# A nanobody at the surface of Pai 1

The target was protease synthase and sporulation negative regulatory protein Pai 1 from Companilactobacillus, possibly a single domain of it. The site spanned helices, strands and loops, mixing aromatic side chains with polar and charged ones.

Target sequence: MENIIECKVSDVKELSEMSIKTFSETFAKDNTEKNMKEFLDGSYNVSALERELKDENSKFYFLIHDGDKAGYLKINLESNLVDLENILEIERIYLLKDYQNHGLGKSLMNYAQNMALDLHKDGICLGVWENNFKAQRFYARQGFKKVGAHDFNLGDSRQTDYTLLKKFAK

Starting nanobody: QVQLQESGGGLVQAGGSLRLSCAASGTTISNAELGWYRQAPGKEREFVATITPKGRTNYADSVKGRFTISRDNAKNTVYLQMNSLKPEDTAVYYCAVKYTGHFPLYYWGQGTQVTVSS

Folding the sequences together gives this model.
Amino acid sequence: MENIIECKVSDVKELSEMSIKTFSETFAKDNTEKNMKEFLDGSYNVSALERELKDENSKFYFLIHDGDKAGYLKINLESNLVDLENILEIERIYLLKDYQNHGLGKSLMNYAQNMALDLHKDGICLGVWENNFKAQRFYARQGFKKVGAHDFNLGDSRQTDYTLLKKFAK
Amino acid sequence: QVQLQESGGGLVQAGGSLRLSCAASGTTISNAELGWYRQAPGKEREFVATITPKGRTNYADSVKGRFTISRDNAKNTVYLQMNSLKPEDTAVYYCAVKYTGHFPLYYWGQGTQVTVSS
Repeated sequence: MENIIECKVSDVKELSEMSIKTFSETFAKDNTEKNMKEFLDGSYNVSALERELKDENSKFYFLIHDGDKAGYLKINLESNLVDLENILEIERIYLLKDYQNHGLGKSLMNYAQNMALDLHKDGICLGVWENNFKAQRFYARQGFKKVGAHDFNLGDSRQTDYTLLKKFAK
Repeated sequence: QVQLQESGGGLVQAGGSLRLSCAASGTTISNAELGWYRQAPGKEREFVATITPKGRTNYADSVKGRFTISRDNAKNTVYLQMNSLKPEDTAVYYCAVKYTGHFPLYYWGQGTQVTVSS
């Protein structure tokens, strides 16, 4: 049984723990221990997440699967990824490793898309790593299209994220 | 390699002003959220100000109305104009560059000392 609940400021410690764990499971093998620690300590500490929770533009949600918190979602009501107004952004969508490949990512995606429709958004956008071909195919099947790219460094390696956009019909 | 270099810190009397700069190299900042943070001795690093690619700003309550964050994408630089400085503003100030997307990355500068004397 799955359910999606909004995180409140009172949930910030648990959100910090979930954020650290999901990020570590996803990226630790591709980063030095020093870089991981610096990022996690600076970005996913309680104070940083509390500020994001209090920001009216950002909202966080836990995914509950069989009574367990299996992952989380962060959305932004206005996006910086696209040069368009009234577009909802999925900024973070993460599942704990043990809960991946159970259709739960689609549950979070559907929740975000339904929210965008309920808020009368003109569309929804996200970033995806250029080499994450499985995710790119999934987003394409959902109607997302590539509209941009930006580069970043991960250690010594230059990486590219694609910006994907799904506009809703009027 | 991404590098952030802060400048403009120093000693100033209370009521004075300073302008901090942070030049980025090895990346472009035009699509990034930029920020200033500070850390006083024995305290945790605290948020000061942010500015989004679209120019939306956010400030800590303690600096609102006195500090102004701005960006110059052509110079790959973020600024913090600090007016009406108080002794409690004394800290090391760090700039930060945050990229969003599937790999959210945060880059930090080395810091610049600001000391406000009474």

Residues are numbered sequentially along each chain, without an antibody numbering scheme. All structures and binding effects came from evaluating computer models, and none was measured. Each step mutated the best design so far, the incumbent, and was compared with it.

## CDR2 and its neighbours

In the first step, N58M in CDR2 was predicted to make the binder more potent than the starting design. N58 had no stable partner, whereas methionine lay against target R51 and D55, and binder R56 gained a salt bridge to D55. The long, flexible side chain probably supplied packing that asparagine could not. M58 was carried forward.

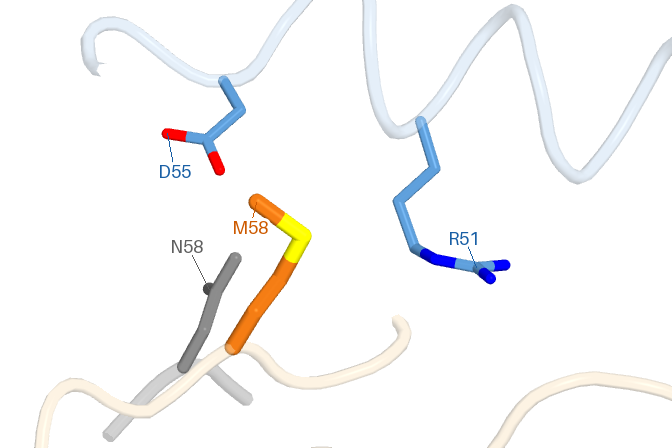
N58M near target R51 and D55, with the old side chain gray, the new one orange and target residues blue. In every panel, a dashed line is a polar contact in that particular model; some don't hold up in repeat predictions, and the text doesn't count them.

Next came R56Y in CDR2: a far worse predicted binder. Arginine had paired with target D55 and rested on target N57. The tyrosine variant could not be placed reliably, so its contacts were unknown, though the lost charge was a plausible cause. R56 stayed.

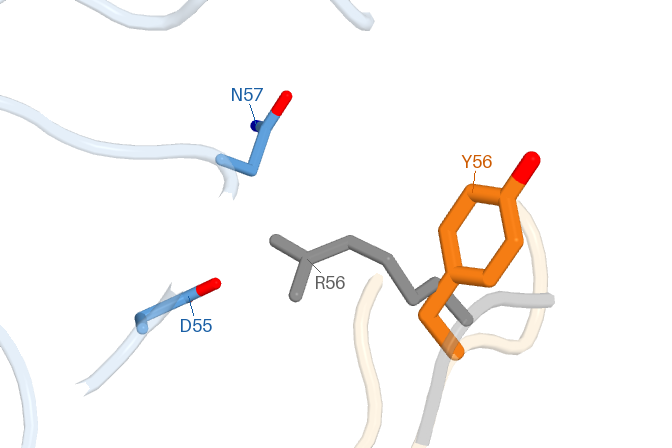
R56Y beside target D55 and N57.

With P53R in CDR2 and Y99A in CDR3 together, predicted affinity rose above the incumbent's. Proline had only packed on target N80. Arginine hydrogen-bonded to the target's L81 backbone, packed on V82 and formed a salt bridge with D83, while alanine gave up the tyrosine's contact with target F152. The arginine looked the likelier contributor, but this step could not separate the two. Both were kept.

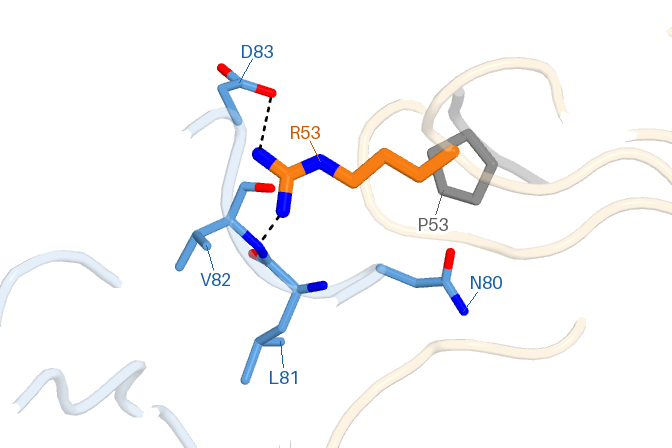
P53R with target N80, L81, V82 and D83.

## CDR1 and the acidic patch opposite CDR2

N31T in the binder's CDR1 left predicted potency about equal to the incumbent's. Asparagine had grazed target H150, and threonine grazed target N80 instead. Neither small polar side chain seemed to contribute much, and the mutation was not kept.

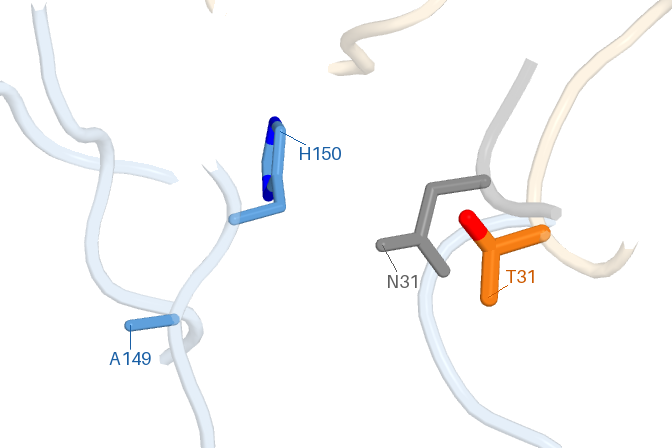
N31T near target A149 and H150.

R56M in CDR2 gave a far worse predicted binder. Methionine packed on target N57 but could not form the salt bridge to D55. Binder K98 also lost its salt bridge to target E52. Both uncharged replacements at position 56 had now fared badly, suggesting that the positive charge mattered. The incumbent stood.

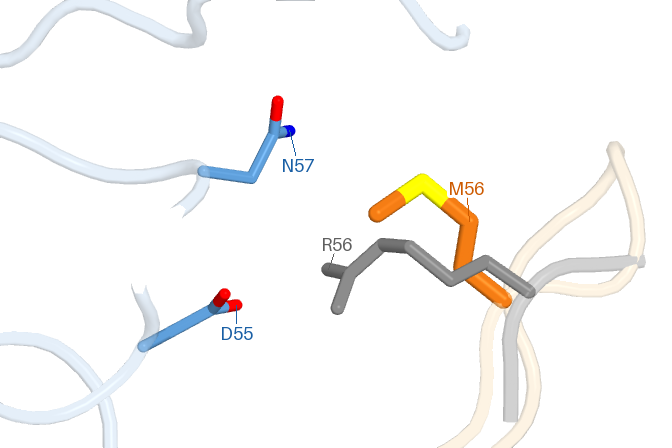
R56M beside target D55 and N57.

## CDR3 and the aromatic cluster

The affinity of the F103L variant, mutated in CDR3, was predicted to sink below the incumbent's. Phenylalanine had sat among target F23, F27, F152 and L154. Leucine kept F23 and F152 and reached F39, but lost the other two, and binder K54 lost two backbone hydrogen bonds. A broad ring probably filled this cluster better than a smaller branched chain. F103 stayed.

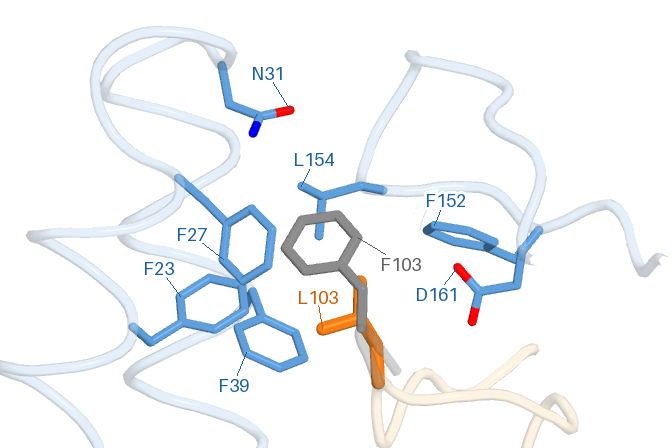
F103L among target F23, F27, F39, F152 and L154.

T100Y and P104T, both in CDR3, together made the binder less potent in the prediction. Y100 kept its backbone hydrogen bond to target H150 and added packing on N80. T104 still touched target F39 and added a hydrogen bond to R92, but binder R53 lost its bond to L81. Losing proline's rigidity may have outweighed the new contacts, though neither mutation was tested alone. Both were dropped.

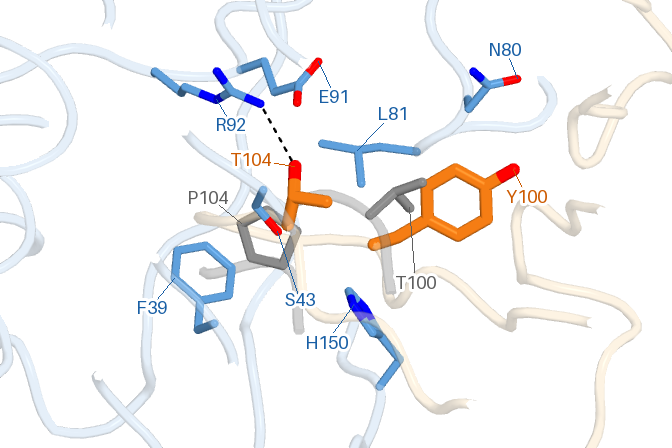
T100Y and P104T with target F39, N80, R92 and H150.

## CDR2 and the target's S79–L84 loop

Then came R53H: a worse predicted binder. Histidine packed on target N80 and bonded to its backbone, but lost arginine's contacts with L81, V82 and D83. Shorter and mostly neutral, it was probably a poor partner for the aspartate. R53 stayed.

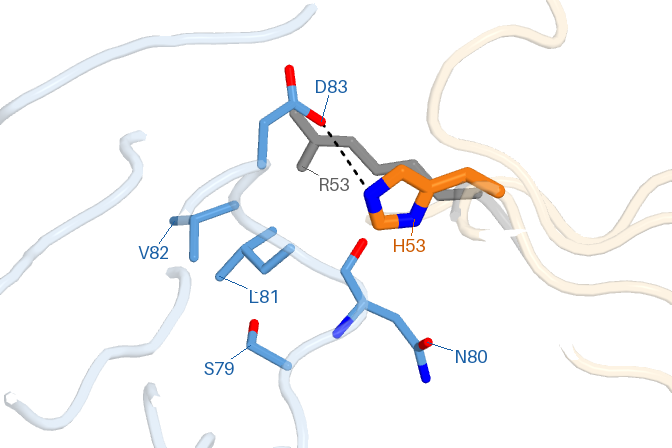
R53H along target S79 through D83.

The K54S variant's predicted affinity fell far below the incumbent's. Lysine had hydrogen-bonded to the backbone of target S79, V82 and L84 and packed on D83, whereas serine merely brushed E78 and N80. Neighbouring binder R53 also lost its bond to L81 and its salt bridge. Lysine's amino group can serve several backbone carbonyls at once, so it probably anchored this part of CDR2. It was retained.

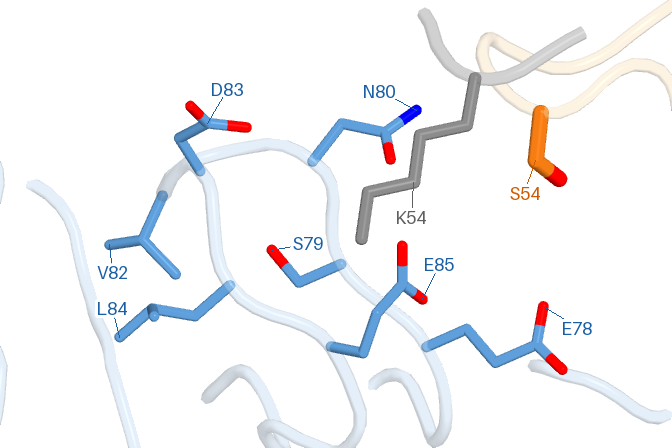
K54S with target E78, S79, N80, V82, D83 and L84.

R53M was expected to render the binder less potent than the incumbent. Methionine lay along target N80, V82 and D83 but made neither the hydrogen bond nor the salt bridge. Length alone apparently could not replace arginine, and the mutation was dropped.

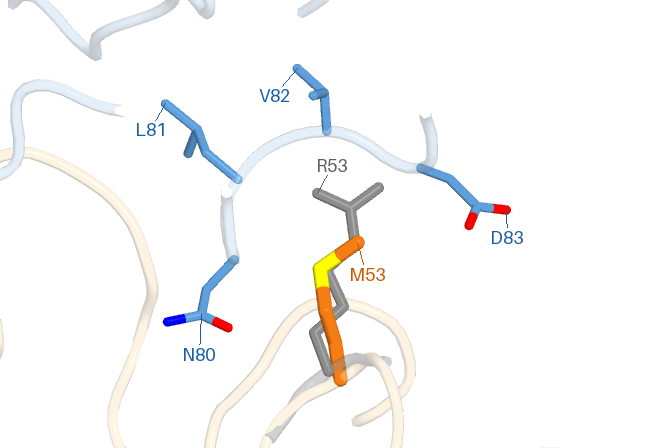
R53M against target N80, L81, V82 and D83.

R53T gave a worse predicted binder. Threonine traded arginine's contacts for a hydrogen bond to target N80, and binder K54 no longer packed on D83. With histidine, methionine and threonine all falling short, the position seemed to favor reach and positive charge together. R53 again stayed.

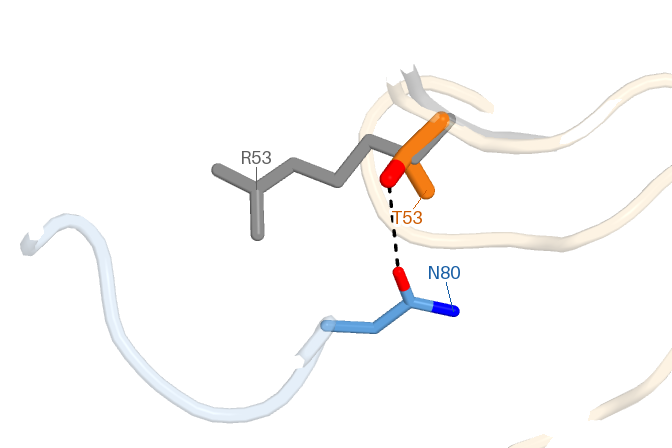
R53T beside target N80, with the old binder superimposed on the new pose.

## CDR3 and the surrounding strands and helices

The predicted affinity of the H102S variant, mutated in CDR3, rose above the incumbent's. Histidine had packed on target G127, V128 and W129, bonding to D161 and, through its backbone, to Y94. Serine lost the Y94 bond but still packed on W129, bonded to that residue's backbone, and engaged D161 through both side chain and backbone. Binder F103 also reached W129, and P104 reached target S43. The small hydroxyl side chain may have let the loop settle closer. S102 was carried forward.

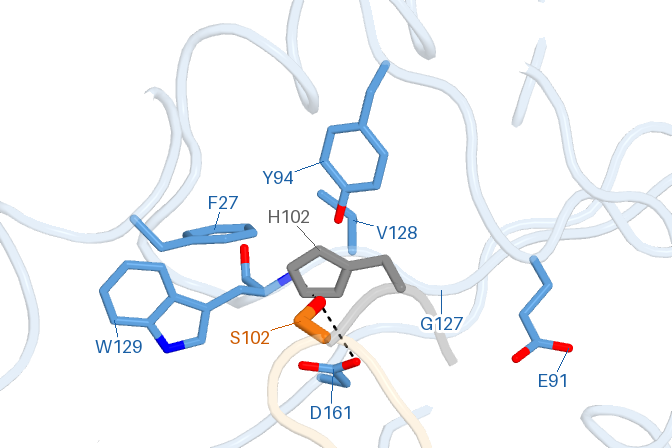
H102S with target Y94, G127, V128, W129 and D161.

F103M with Y107F, both in CDR3, made the binder far less potent in the prediction. Methionine kept target F27 and F152 but lost F23, F39 and W129. F107 touched target N153 but, lacking a hydroxyl, could not bond to its backbone. Either loss could have mattered, and the first echoed F103L. Neither mutation was kept.

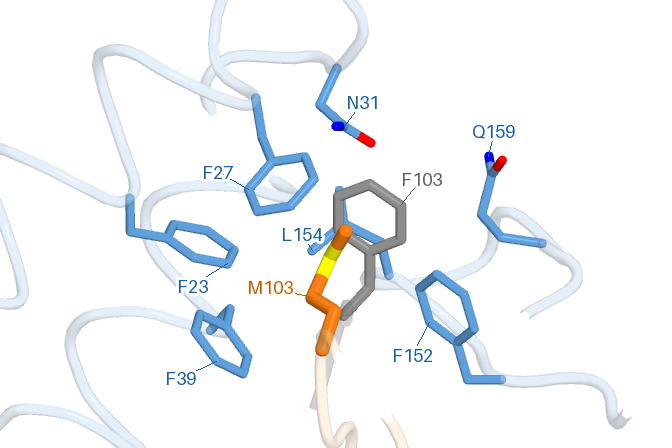
F103M among target F23, F27, F39 and F152.

M58Y in CDR2 with G101Y in CDR3: a far worse predicted binder. Y58 lost methionine's packing on target R51 and D55, and framework Y37 lost its hydrogen bond to R51. Glycine had only skimmed target D161, whereas Y101 bonded to it through the backbone and packed on L81. Replacing glycine may have strained the loop, but the two effects could not be separated. The incumbent stood.

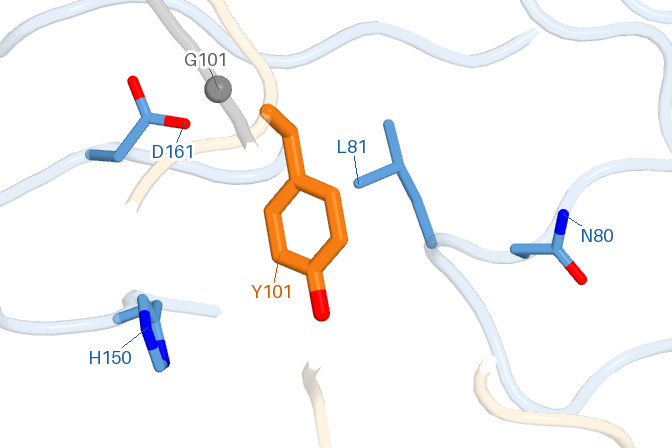
G101Y near target N80, L81, H150 and D161.

With A99Y and Y106Q in CDR3, predicted affinity rose above the incumbent's. Restoring tyrosine at 99 turned a glancing contact with target F152 into packing. Position 106 moved from target G42 to F39, which binder K98 also reached, and binder T27 gained a hydrogen bond to target N153. A few contacts were lost, including Y37's bond to target R51. Both mutations were kept, with the credit undivided.

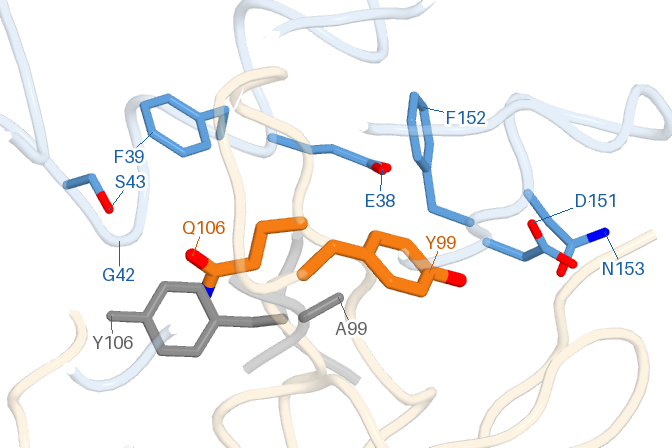
A99Y and Y106Q with target F39, G42, F152 and N153.

## The whole interface

That step produced the best design, which carried P53R, N58M, H102S and Y106Q. It was predicted to bind far better than the starting nanobody, with a confidently modelled interface.

Final nanobody: QVQLQESGGGLVQAGGSLRLSCAASGTTISNAELGWYRQAPGKEREFVATITRKGRTMYADSVKGRFTISRDNAKNTVYLQMNSLKPEDTAVYYCAVKYTGSFPLQYWGQGTQVTVSS

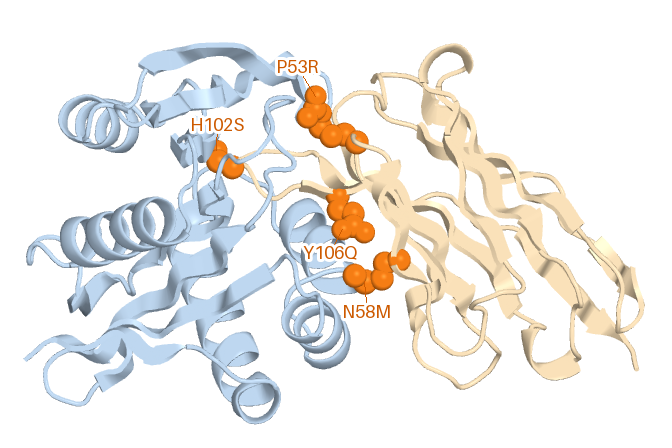
The final complex, with the target pale blue, the binder pale orange and side chains differing from the start as orange spheres.

The predictions favored long, positively charged side chains in the binder's CDR2: K54 for the backbone of the target's S79–L84 loop, R53 for D83 and R56 for D55. Beside them, flexible M58 suited target R51 and D55.

In CDR3, they favored a small hydrogen-bonding residue at 102, facing target W129 and D161, and an aromatic ring at 103, which joined P104 and L105 in covering the target's phenylalanine cluster. Y99 on target F152, Q106 on F39 and Y107 on the N153 backbone completed the favored design, although their separate contributions were untested.

They disfavored removing the CDR2 charges or shrinking F103. Tyrosines at 100 or 101 also fared poorly despite adding contacts, though each was tried only alongside another mutation.